A nanobody series against a Blautia CatA-like O-acetyltransferase

The target, a CatA-like O-acetyltransferase from Blautia or possibly one domain of it: TGIYEYFNSLAYPYVGVTVTVDITALLAFIRAKKLPFFLTICYCVSRAANQVSEFKQRILNNQIVEYDYCLTSHAVALSDGTYCYCDLDSNLSFDDYISYAAREQEKAKQQNSINEEEDDILGKIFISTIPWISYTALINPTPVPADSNPRITWGKYFMQNNKVLLPISVLCHHALIDGLHISKFYEFLDKEIITIIR

The starting nanobody: EVQLVESGGGLVQPGGSLTLSCAASGFISSLKFMAWYRQAPGKKRELVAGIFKNYNTLYADSVKGRFTISRDNAKNSVYLQMNSLRAEDTAVYYCAATRYRRRPSDLSFEYWGQGTLVTVSS

A model of the two together, with the target as the first chain:
Amino acid sequence: TGIYEYFNSLAYPYVGVTVTVDITALLAFIRAKKLPFFLTICYCVSRAANQVSEFKQRILNNQIVEYDYCLTSHAVALSDGTYCYCDLDSNLSFDDYISYAAREQEKAKQQNSINEEEDDILGKIFISTIPWISYTALINPTPVPADSNPRITWGKYFMQNNKVLLPISVLCHHALIDGLHISKFYEFLDKEIITIIR
Amino acid sequence: EVQLVESGGGLVQPGGSLTLSCAASGFISSLKFMAWYRQAPGKKRELVAGIFKNYNTLYADSVKGRFTISRDNAKNSVYLQMNSLRAEDTAVYYCAATRYRRRPSDLSFEYWGQGTLVTVSS
């Protein structure tokens, strides 16, 4: 439509929000089961994003395409001070995902960066964290020309009014994703959190 | 030398179905991404559907729910099942493939077929 053409023509065609997500019960569950915090959040956000059709859409050669399922990609620090990427598929049960994802992270940490070849970067959902800061707003670096991959970032959780809140941000290409789609992502995220803690 | 050969095009009535096939010959290694493109008269070539070696798929919005792409990695073949065909699906359909994966929004194809005509008309 005209909206697609307008936003696709912009130098900075992104829209983003940060929402504090209540993880009180999830954090208690993580601690009780001795689960890895990062991978648990990664699972939840990945599953939530994949339930919103527009988060699986991409712009390819000025054409909208939609993936069947999108993997997440995040950086893993290597011992030599460089990093490589770890790609994770969340189309699994939570229990299967946690063991699978832990193995993939260990594999990535032990790999030489020269042996890494990016597989299908267009379909990825980019994951990052700022684990030292309980931020309220985030400005992401983005490429020129703009890509259409959704970006999901979270910071350091904090206590407020007897709740544990985690700032979770999304950044999306506005030609594909609007505020309604972003709101659906956060709704599905809350549902995913409830599902895994029961 | 690598060649892609399409088959299955033809004349079909609106609401009908067709299956396109594309066979790769002369290949030494696996094709990482295979796709169907189409070009209607007076229009730019557009992607219809794509399928990766791991069977993950993507579709143009205009065909999602009506078309299904599949592949047989052992035969280096790709198929497009086209259901609920409409007049606007009339086009020459091209098979495309590549051995390489590229950065986002920068997919290019090493191999292209010669095309097969699909006409949807009463």
């Amino acid at each position: 439509t005209g909206i697609y053409e307008y936003f696709n023509s912009l130098a900075y065609p992104y829209v983003g929000v940060t929402v504090t997500v209540d993880i009180t019960a999830l954090l208690a569950f993580i601690r009780a089961k001795k689960l890895p915090f990062f991978l648990t959040i990664c699972y939840c956000v990945s599953r939530a994003a994949n339930q919103v059709s527009e988060f699986k859409q991409r712009i390819l050669n000025n054409q909208i395409v939609e993936y069947d399922y999108c993997l997440t990609s995040h950086a893993v620090a290597l011992s030599d001070g460089t990093y490589c990427y770890c790609d994770l598929d969340s189309n699994l049960s939570f229990d299967d995902y946690i063991s699978y994802a832990a193995r993939e992270q260990e594999k990535a940490k032990q790999q030489n960066s020269i042996n890494e070849e990016e597989d299908d970067i267009l379909g990825k959902i980019f994951i990052s964290t700022i684990p030292w800061i309980s931020y309220t707003a985030l400005i992401n670096p983005t490429p020129v020309p703009a890509d259409s991959n959704p970006r999901i970032t979270w910071g350091k959780y904090f206590m407020q009014n007897n709740k544990v809140l985690l700032p979770i941000s999304v950044l999306c290409h506005h030609a594909l994703i609007d505020g309604l789609h972003i709101s659906k992502f956060y709704e599905f995220l809350d549902k995913e959190i409830i599902t895994i803690i029961r | 030398e690598v060649q892609l050969v399409e088959s299955g095009g033809g004349l079909v009535q609106p609401g009908g179905s067709l299956t396109l096939s594309c066979a790769a010959s002369g290949f030494i290694s696996s094709l990482k991404f295979m796709a169907w493109y189409r070009q209607a008269p007076g229009k730019k070539r557009e992607l219809v559907a794509g399928i990766f070696k791991n069977y993950n798929t993507l579709y143009a919005d205009s065909v999602k729910g009506r078309f299904t792409i599949s592949r047989d990695n052992a035969k280096n073949s790709v198929y497009l099942q086209m259901n609920s065909l409409r007049a606007e699906d009339t086009a020459v359909y091209y098979c495309a493939a590549t051995r390489y994966r590229r950065r986002p929004s920068d997919l290019s194809f090493e191999y292209w077929g010669q095309g097969t005509l699909v006409t949807v008309s009463s």

The site comprised the target's strands around Leu60 and Val65 to Tyr67, an acidic loop from Glu116 to Asp120, helical Ile121 and Leu122, and neighbouring loops. The binder's CDR2 made backbone hydrogen bonds to target Glu66 and Asp68, while CDR3 lay against target Leu60, Ile121 and Leu122. Numbering is sequential along each chain, with no antibody scheme applied.

All structures and effects were computed rather than measured, with each outcome taken from a comparison of predicted interfaces. Every step changed the parent, meaning the best binder so far, and was judged against it.

The first step combined Asn56→Asp, Leu58→Ile and Arg101→Lys, and predicted affinity fell sharply. In the parent, Asn56 hydrogen-bonded to the backbone of target Tyr69, Leu58 rested on target Val65 and Tyr67, and Arg101 grazed the acidic loop. The variant could not be placed reliably, leaving no new contacts to interpret.

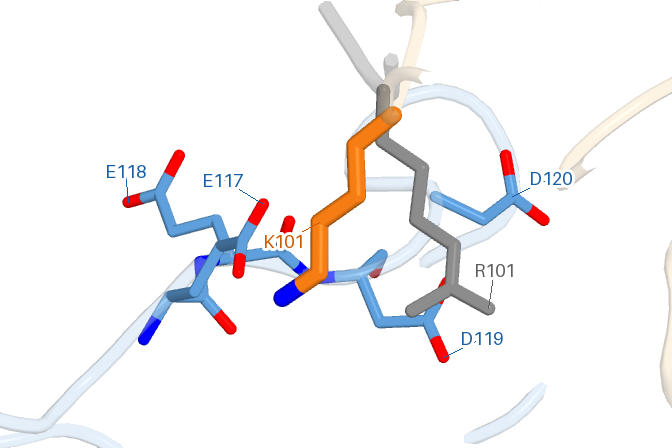
Arg101→Lys near target Glu117 to Asp120, with the variant laid onto the parent's pose, the old side chain gray, the new one orange and target residues blue. Throughout, dashed lines are the polar contacts of just the one model drawn; the text goes by what most predictions agree on, which may be fewer bonds.

Leu58→Tyr, Pro104→Val and Leu107→Tyr together scored far below the parent. Besides Leu58, this replaced two hydrophobic CDR3 contacts, Pro104 on target Ile121 and Leu122, and Leu107 on target Leu60. The larger rings may not have fitted, but no dependable pose emerged to show it.

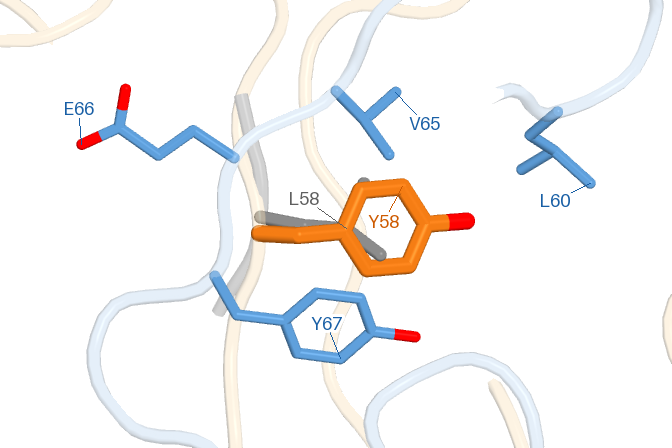
Leu58→Tyr beside target Leu60, Val65, Glu66 and Tyr67.

With Phe52→Asn, Thr57→His and Arg103→Lys, predicted affinity was essentially unchanged, and the parent stayed. Asn52 still met target Asp120 but lost the ring's contact with target Tyr67. His57 kept the backbone bond to target Asp68 and added another hydrogen bond to it, while Lys103 lost a faint contact with target Ile121. Gains and losses may have cancelled.

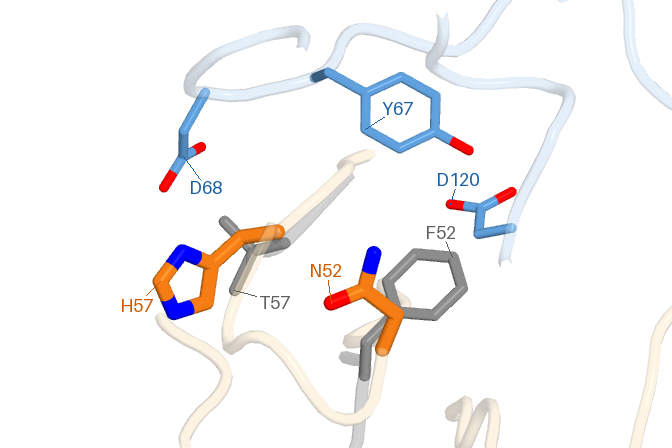
Thr57→His and Phe52→Asn with target Tyr67, Asp68 and Asp120.

The predicted effect of Lys32→Tyr, Asn56→Lys and Leu58→Val was strongly negative. No credible binding mode remained. Lys32, in CDR1, had only brushed target Glu117, which made the better-engaged CDR2 positions the likelier cause.

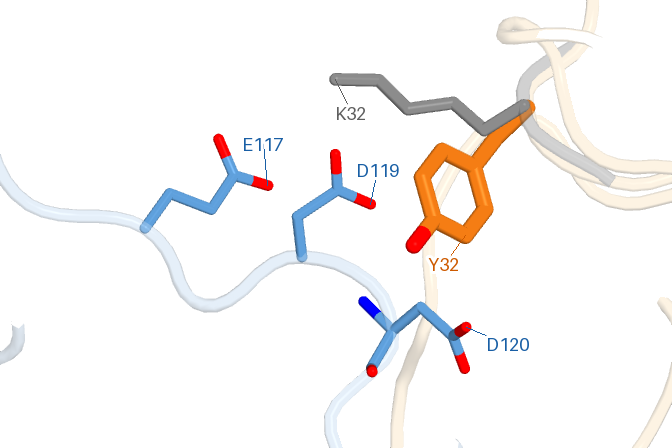
Lys32→Tyr, laid onto the parent's pose, near target Glu117, Asp119 and Asp120.

Arg101→Lys alone scored level with the parent and was not kept. The arginine had skimmed target Glu118, Asp119 and Asp120, and the shorter lysine found no consistent partner. This pointed to the CDR2 changes as the trouble in the first step.

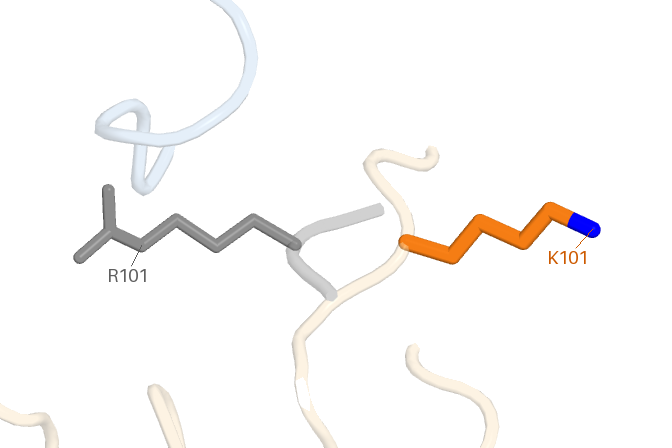
Arg101→Lys, with the parent laid onto the new pose and no target residue close enough to draw.

Next came Asn56→Ser, Leu58→Thr and Pro104→Leu, and predicted affinity dropped steeply. The shorter CDR2 side chains might have fallen short of target Val65, Tyr67 and the Tyr69 backbone, though the complex was too uncertain to tell.

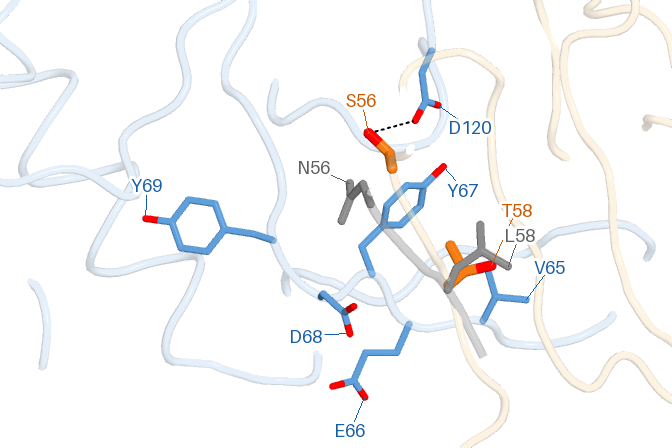
Leu58→Thr and Asn56→Ser with target Val65 to Tyr69 and Asp120.

Leu58→Tyr, Tyr59→Lys and Arg103→Asp had a large negative predicted effect, with no trustworthy pose. Tyr59 had bonded to target Glu66 through its backbone, which lysine could in principle also do, and Arg103 had hardly reached target Ile121. Aspartate may have been unwelcome at this acidic site, but every large loss so far had involved replacing Leu58.

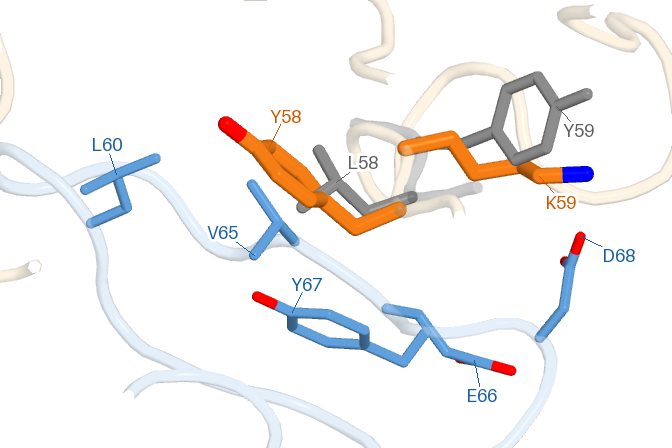
Leu58→Tyr and Tyr59→Lys beside target Leu60 and Val65 to Asp68.

On its own, Leu58→Asn scored far below the parent. Exchanging the leucine on target Val65 and Tyr67 for a polar amide of similar size was enough to lose a defined pose. That patch probably needs a hydrophobic partner, since burying an amide without hydrogen bonds is costly.

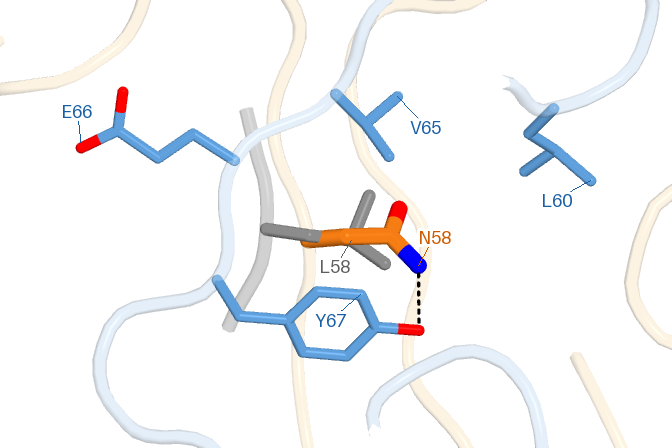
Leu58→Asn with target Leu60, Val65, Glu66 and Tyr67.

Leu58→Gly, Arg102→Trp and Pro104→Trp sent predicted affinity far down, and the binder's placement became unreliable. Glycine left no side chain to cover target Val65 and Tyr67. Any effect of the tryptophans, at positions formerly next to target Ile121, could not be separated from that loss.

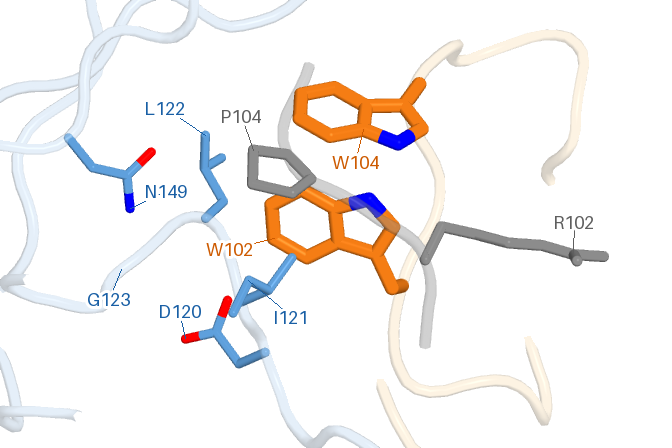
Pro104→Trp and Arg102→Trp, laid onto the parent's pose, near target Asp120 to Gly123 and Asn149.

Phe52→Tyr with Pro104→Tyr had a neutral predicted effect, and neither was retained. Tyr52 preserved the packing against target Tyr67 and Asp120 and added a hydrogen bond to the former. Tyr104 lost the proline's hold on the helix, while binder Arg101 gained a salt bridge to target Glu117, perhaps in compensation.

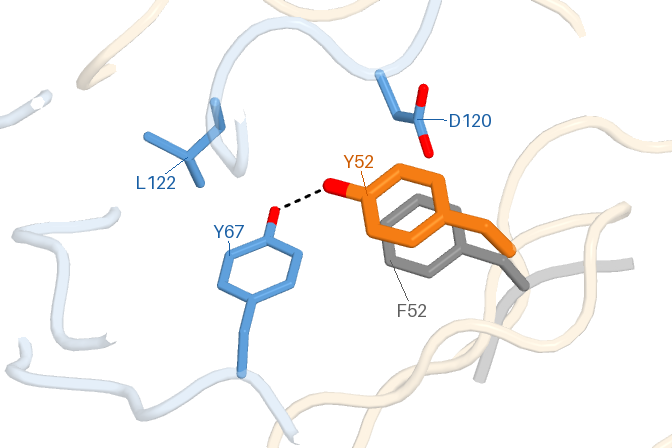
Phe52→Tyr among target Tyr67, Asp120 and Leu122.

With Arg103→Ser and Pro104→Arg, predicted affinity rose greatly, and this variant became the parent. Ser103 remained peripheral. Arg104 gave up the proline's contact with target Leu122 but kept Ile121, reached Phe126 and formed a salt bridge with Asp147, despite the like charge of target Arg151 nearby. Binder Ser105 and Leu107 also gained backbone hydrogen bonds to target Asn61. A long cationic side chain plausibly suited this mix of hydrophobic and acidic partners, although neither change was tested alone.

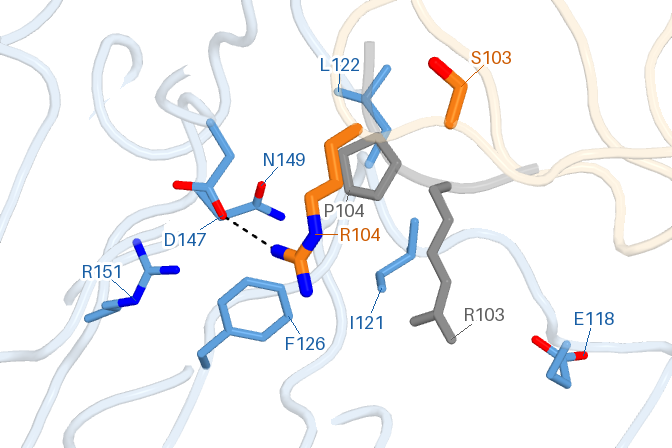
Pro104→Arg and Arg103→Ser with target Ile121, Leu122, Phe126, Asp147 and Arg151.

On that new parent, Leu58→Asp, Ser105→Asn and Asp106→Thr gave a strongly negative predicted effect. Ser105 had bonded to the backbone of target Asn61, and Asp106 had lightly touched target Leu60 and Asn61. No reliable complex remained to inspect, but a carboxylate facing target Val65 and Tyr67 was the obvious suspect.

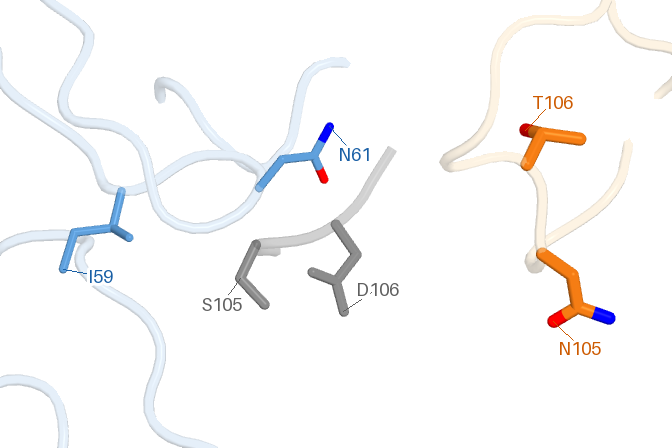
Ser105→Asn and Asp106→Thr, laid onto the parent's pose, near target Ile59 and Asn61.

Leu58→Thr by itself scored far below the parent. Even with the added CDR3 contacts, the binder had no settled position. Threonine is shorter, branched close to the backbone and partly polar, and presumably could not cover target Val65 and Tyr67 as leucine had.

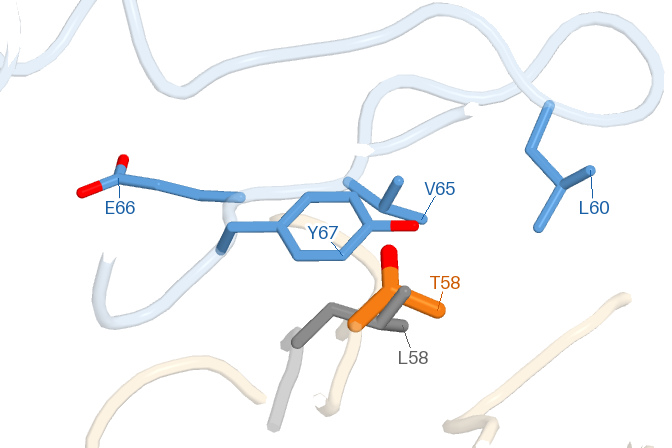
Leu58→Thr beside target Leu60, Val65, Glu66 and Tyr67.

Asn56→Gly, Thr57→Ala and Arg102→Gln had a positive predicted effect, and all were carried forward. Gly56 lost the hydrogen bond to target Tyr69 and only grazed target Tyr67 and Asp120. Ala57 kept the backbone bond to target Asp68, and Gln102 brushed target Glu118 where the arginine had by then lacked a partner. These contacts did not explain the gain, though glycine may have eased the CDR2 turn.

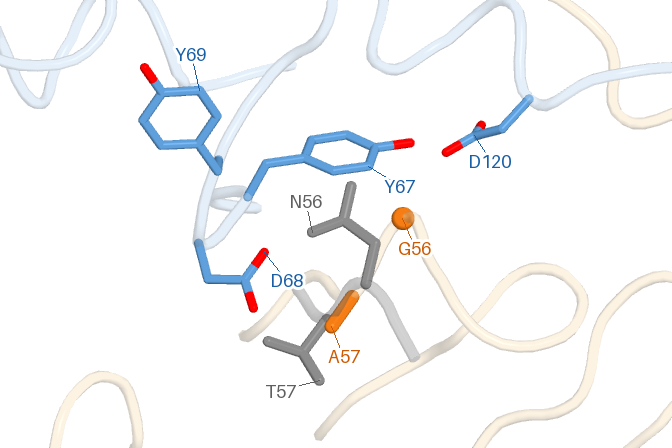
Thr57→Ala and Asn56→Gly with target Tyr67, Asp68, Tyr69 and Asp120.

Ser105→Gly scored above the parent and replaced it. The backbone bond to target Asn61 persisted, and over in CDR2, binder Tyr55 gained a hydrogen bond to the backbone of target Asp120. Glycine's conformational freedom may have let the binder seat more comfortably.

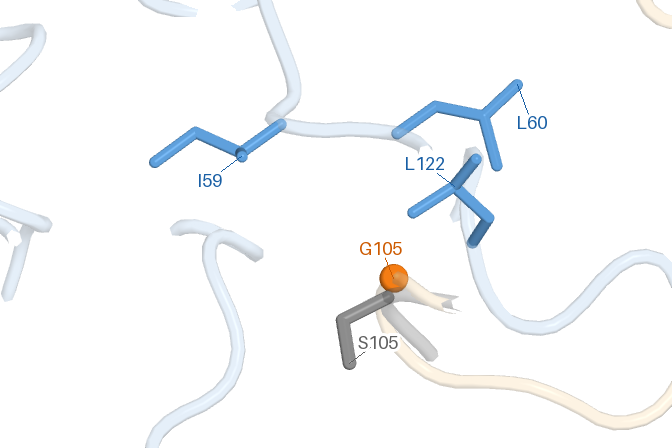
Ser105→Gly near target Ile59, Leu60 and Leu122.

After Ala57→Arg and Arg104→Asn, predicted affinity fell heavily. Arg57 made a salt bridge with target Asp68, but its backbone bond moved from that residue to target Glu66. Arg104 had by now been lying against target Pro143 and Asp147, whereas Asn104 scarcely reached target Leu60 and Ala146. The pose shifted, bringing binder Phe52 onto target Leu60, Val65 and Leu122, while binder Leu47 lost its bond to target Gln63 and binder Tyr55 left target Asp120. Either change could have caused the slip.

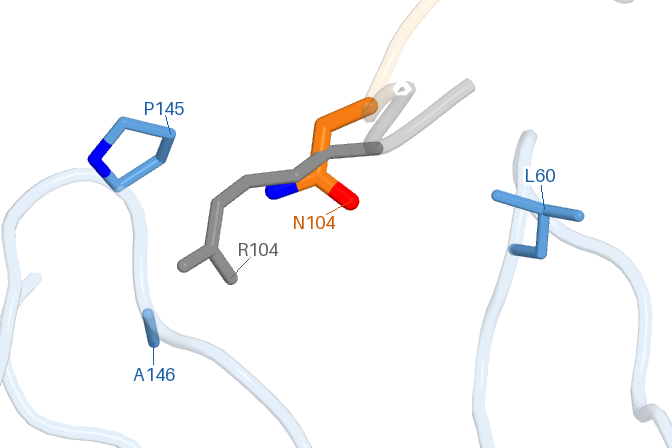
Arg104→Asn near target Leu60, Pro145 and Ala146, with the parent laid onto the new pose.

The best design carried Asn56→Gly, Thr57→Ala, Arg102→Gln, Arg103→Ser, Pro104→Arg and Ser105→Gly. It scored far above the start, with a confidently predicted interface.

Its sequence: EVQLVESGGGLVQPGGSLTLSCAASGFISSLKFMAWYRQAPGKKRELVAGIFKNYGALYADSVKGRFTISRDNAKNSVYLQMNSLRAEDTAVYYCAATRYRQSRGDLSFEYWGQGTLVTVSS

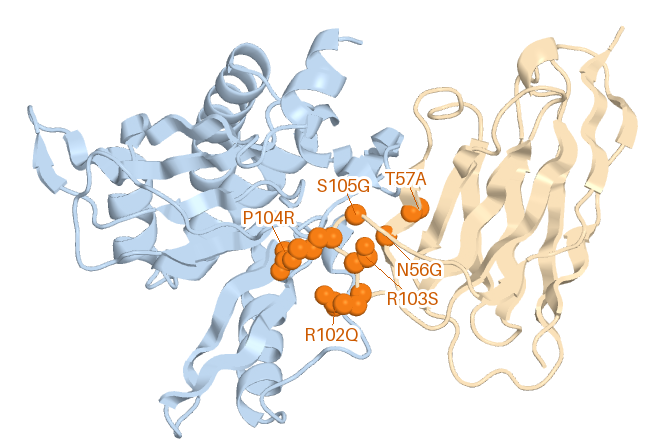
The whole final complex, with the target pale blue, the binder pale orange and the side chains that differ from the start as orange spheres.

Against this target, the predictions favored a binder whose positions 57 and 59 paired backbone to backbone with target Asp68 and Glu66, holding Leu58 on target Val65 and Tyr67. In the best design, aromatic Phe52 and Tyr55 met target Asp120, with Tyr55 also bonding to target Lys124, and Arg101 bonded to the acidic loop's backbone. Framework Leu47 and Lys64 met target Gln63 and Glu66, respectively. The favored CDR3 had Ser103 beside a long, cationic Arg104 reaching target Pro143 and Asp147, and the backbones of Gly105 and Leu107 bonded to target Asn61. Small residues suited binder position 105 and, as part of a combined change, 56 and 57.

The main thing to avoid was replacing binder Leu58. Asparagine and threonine each caused a large predicted loss alone, and every combination that altered it did likewise. Shortening Arg104 while enlarging position 57 was also disfavored, even though it brought a new salt bridge.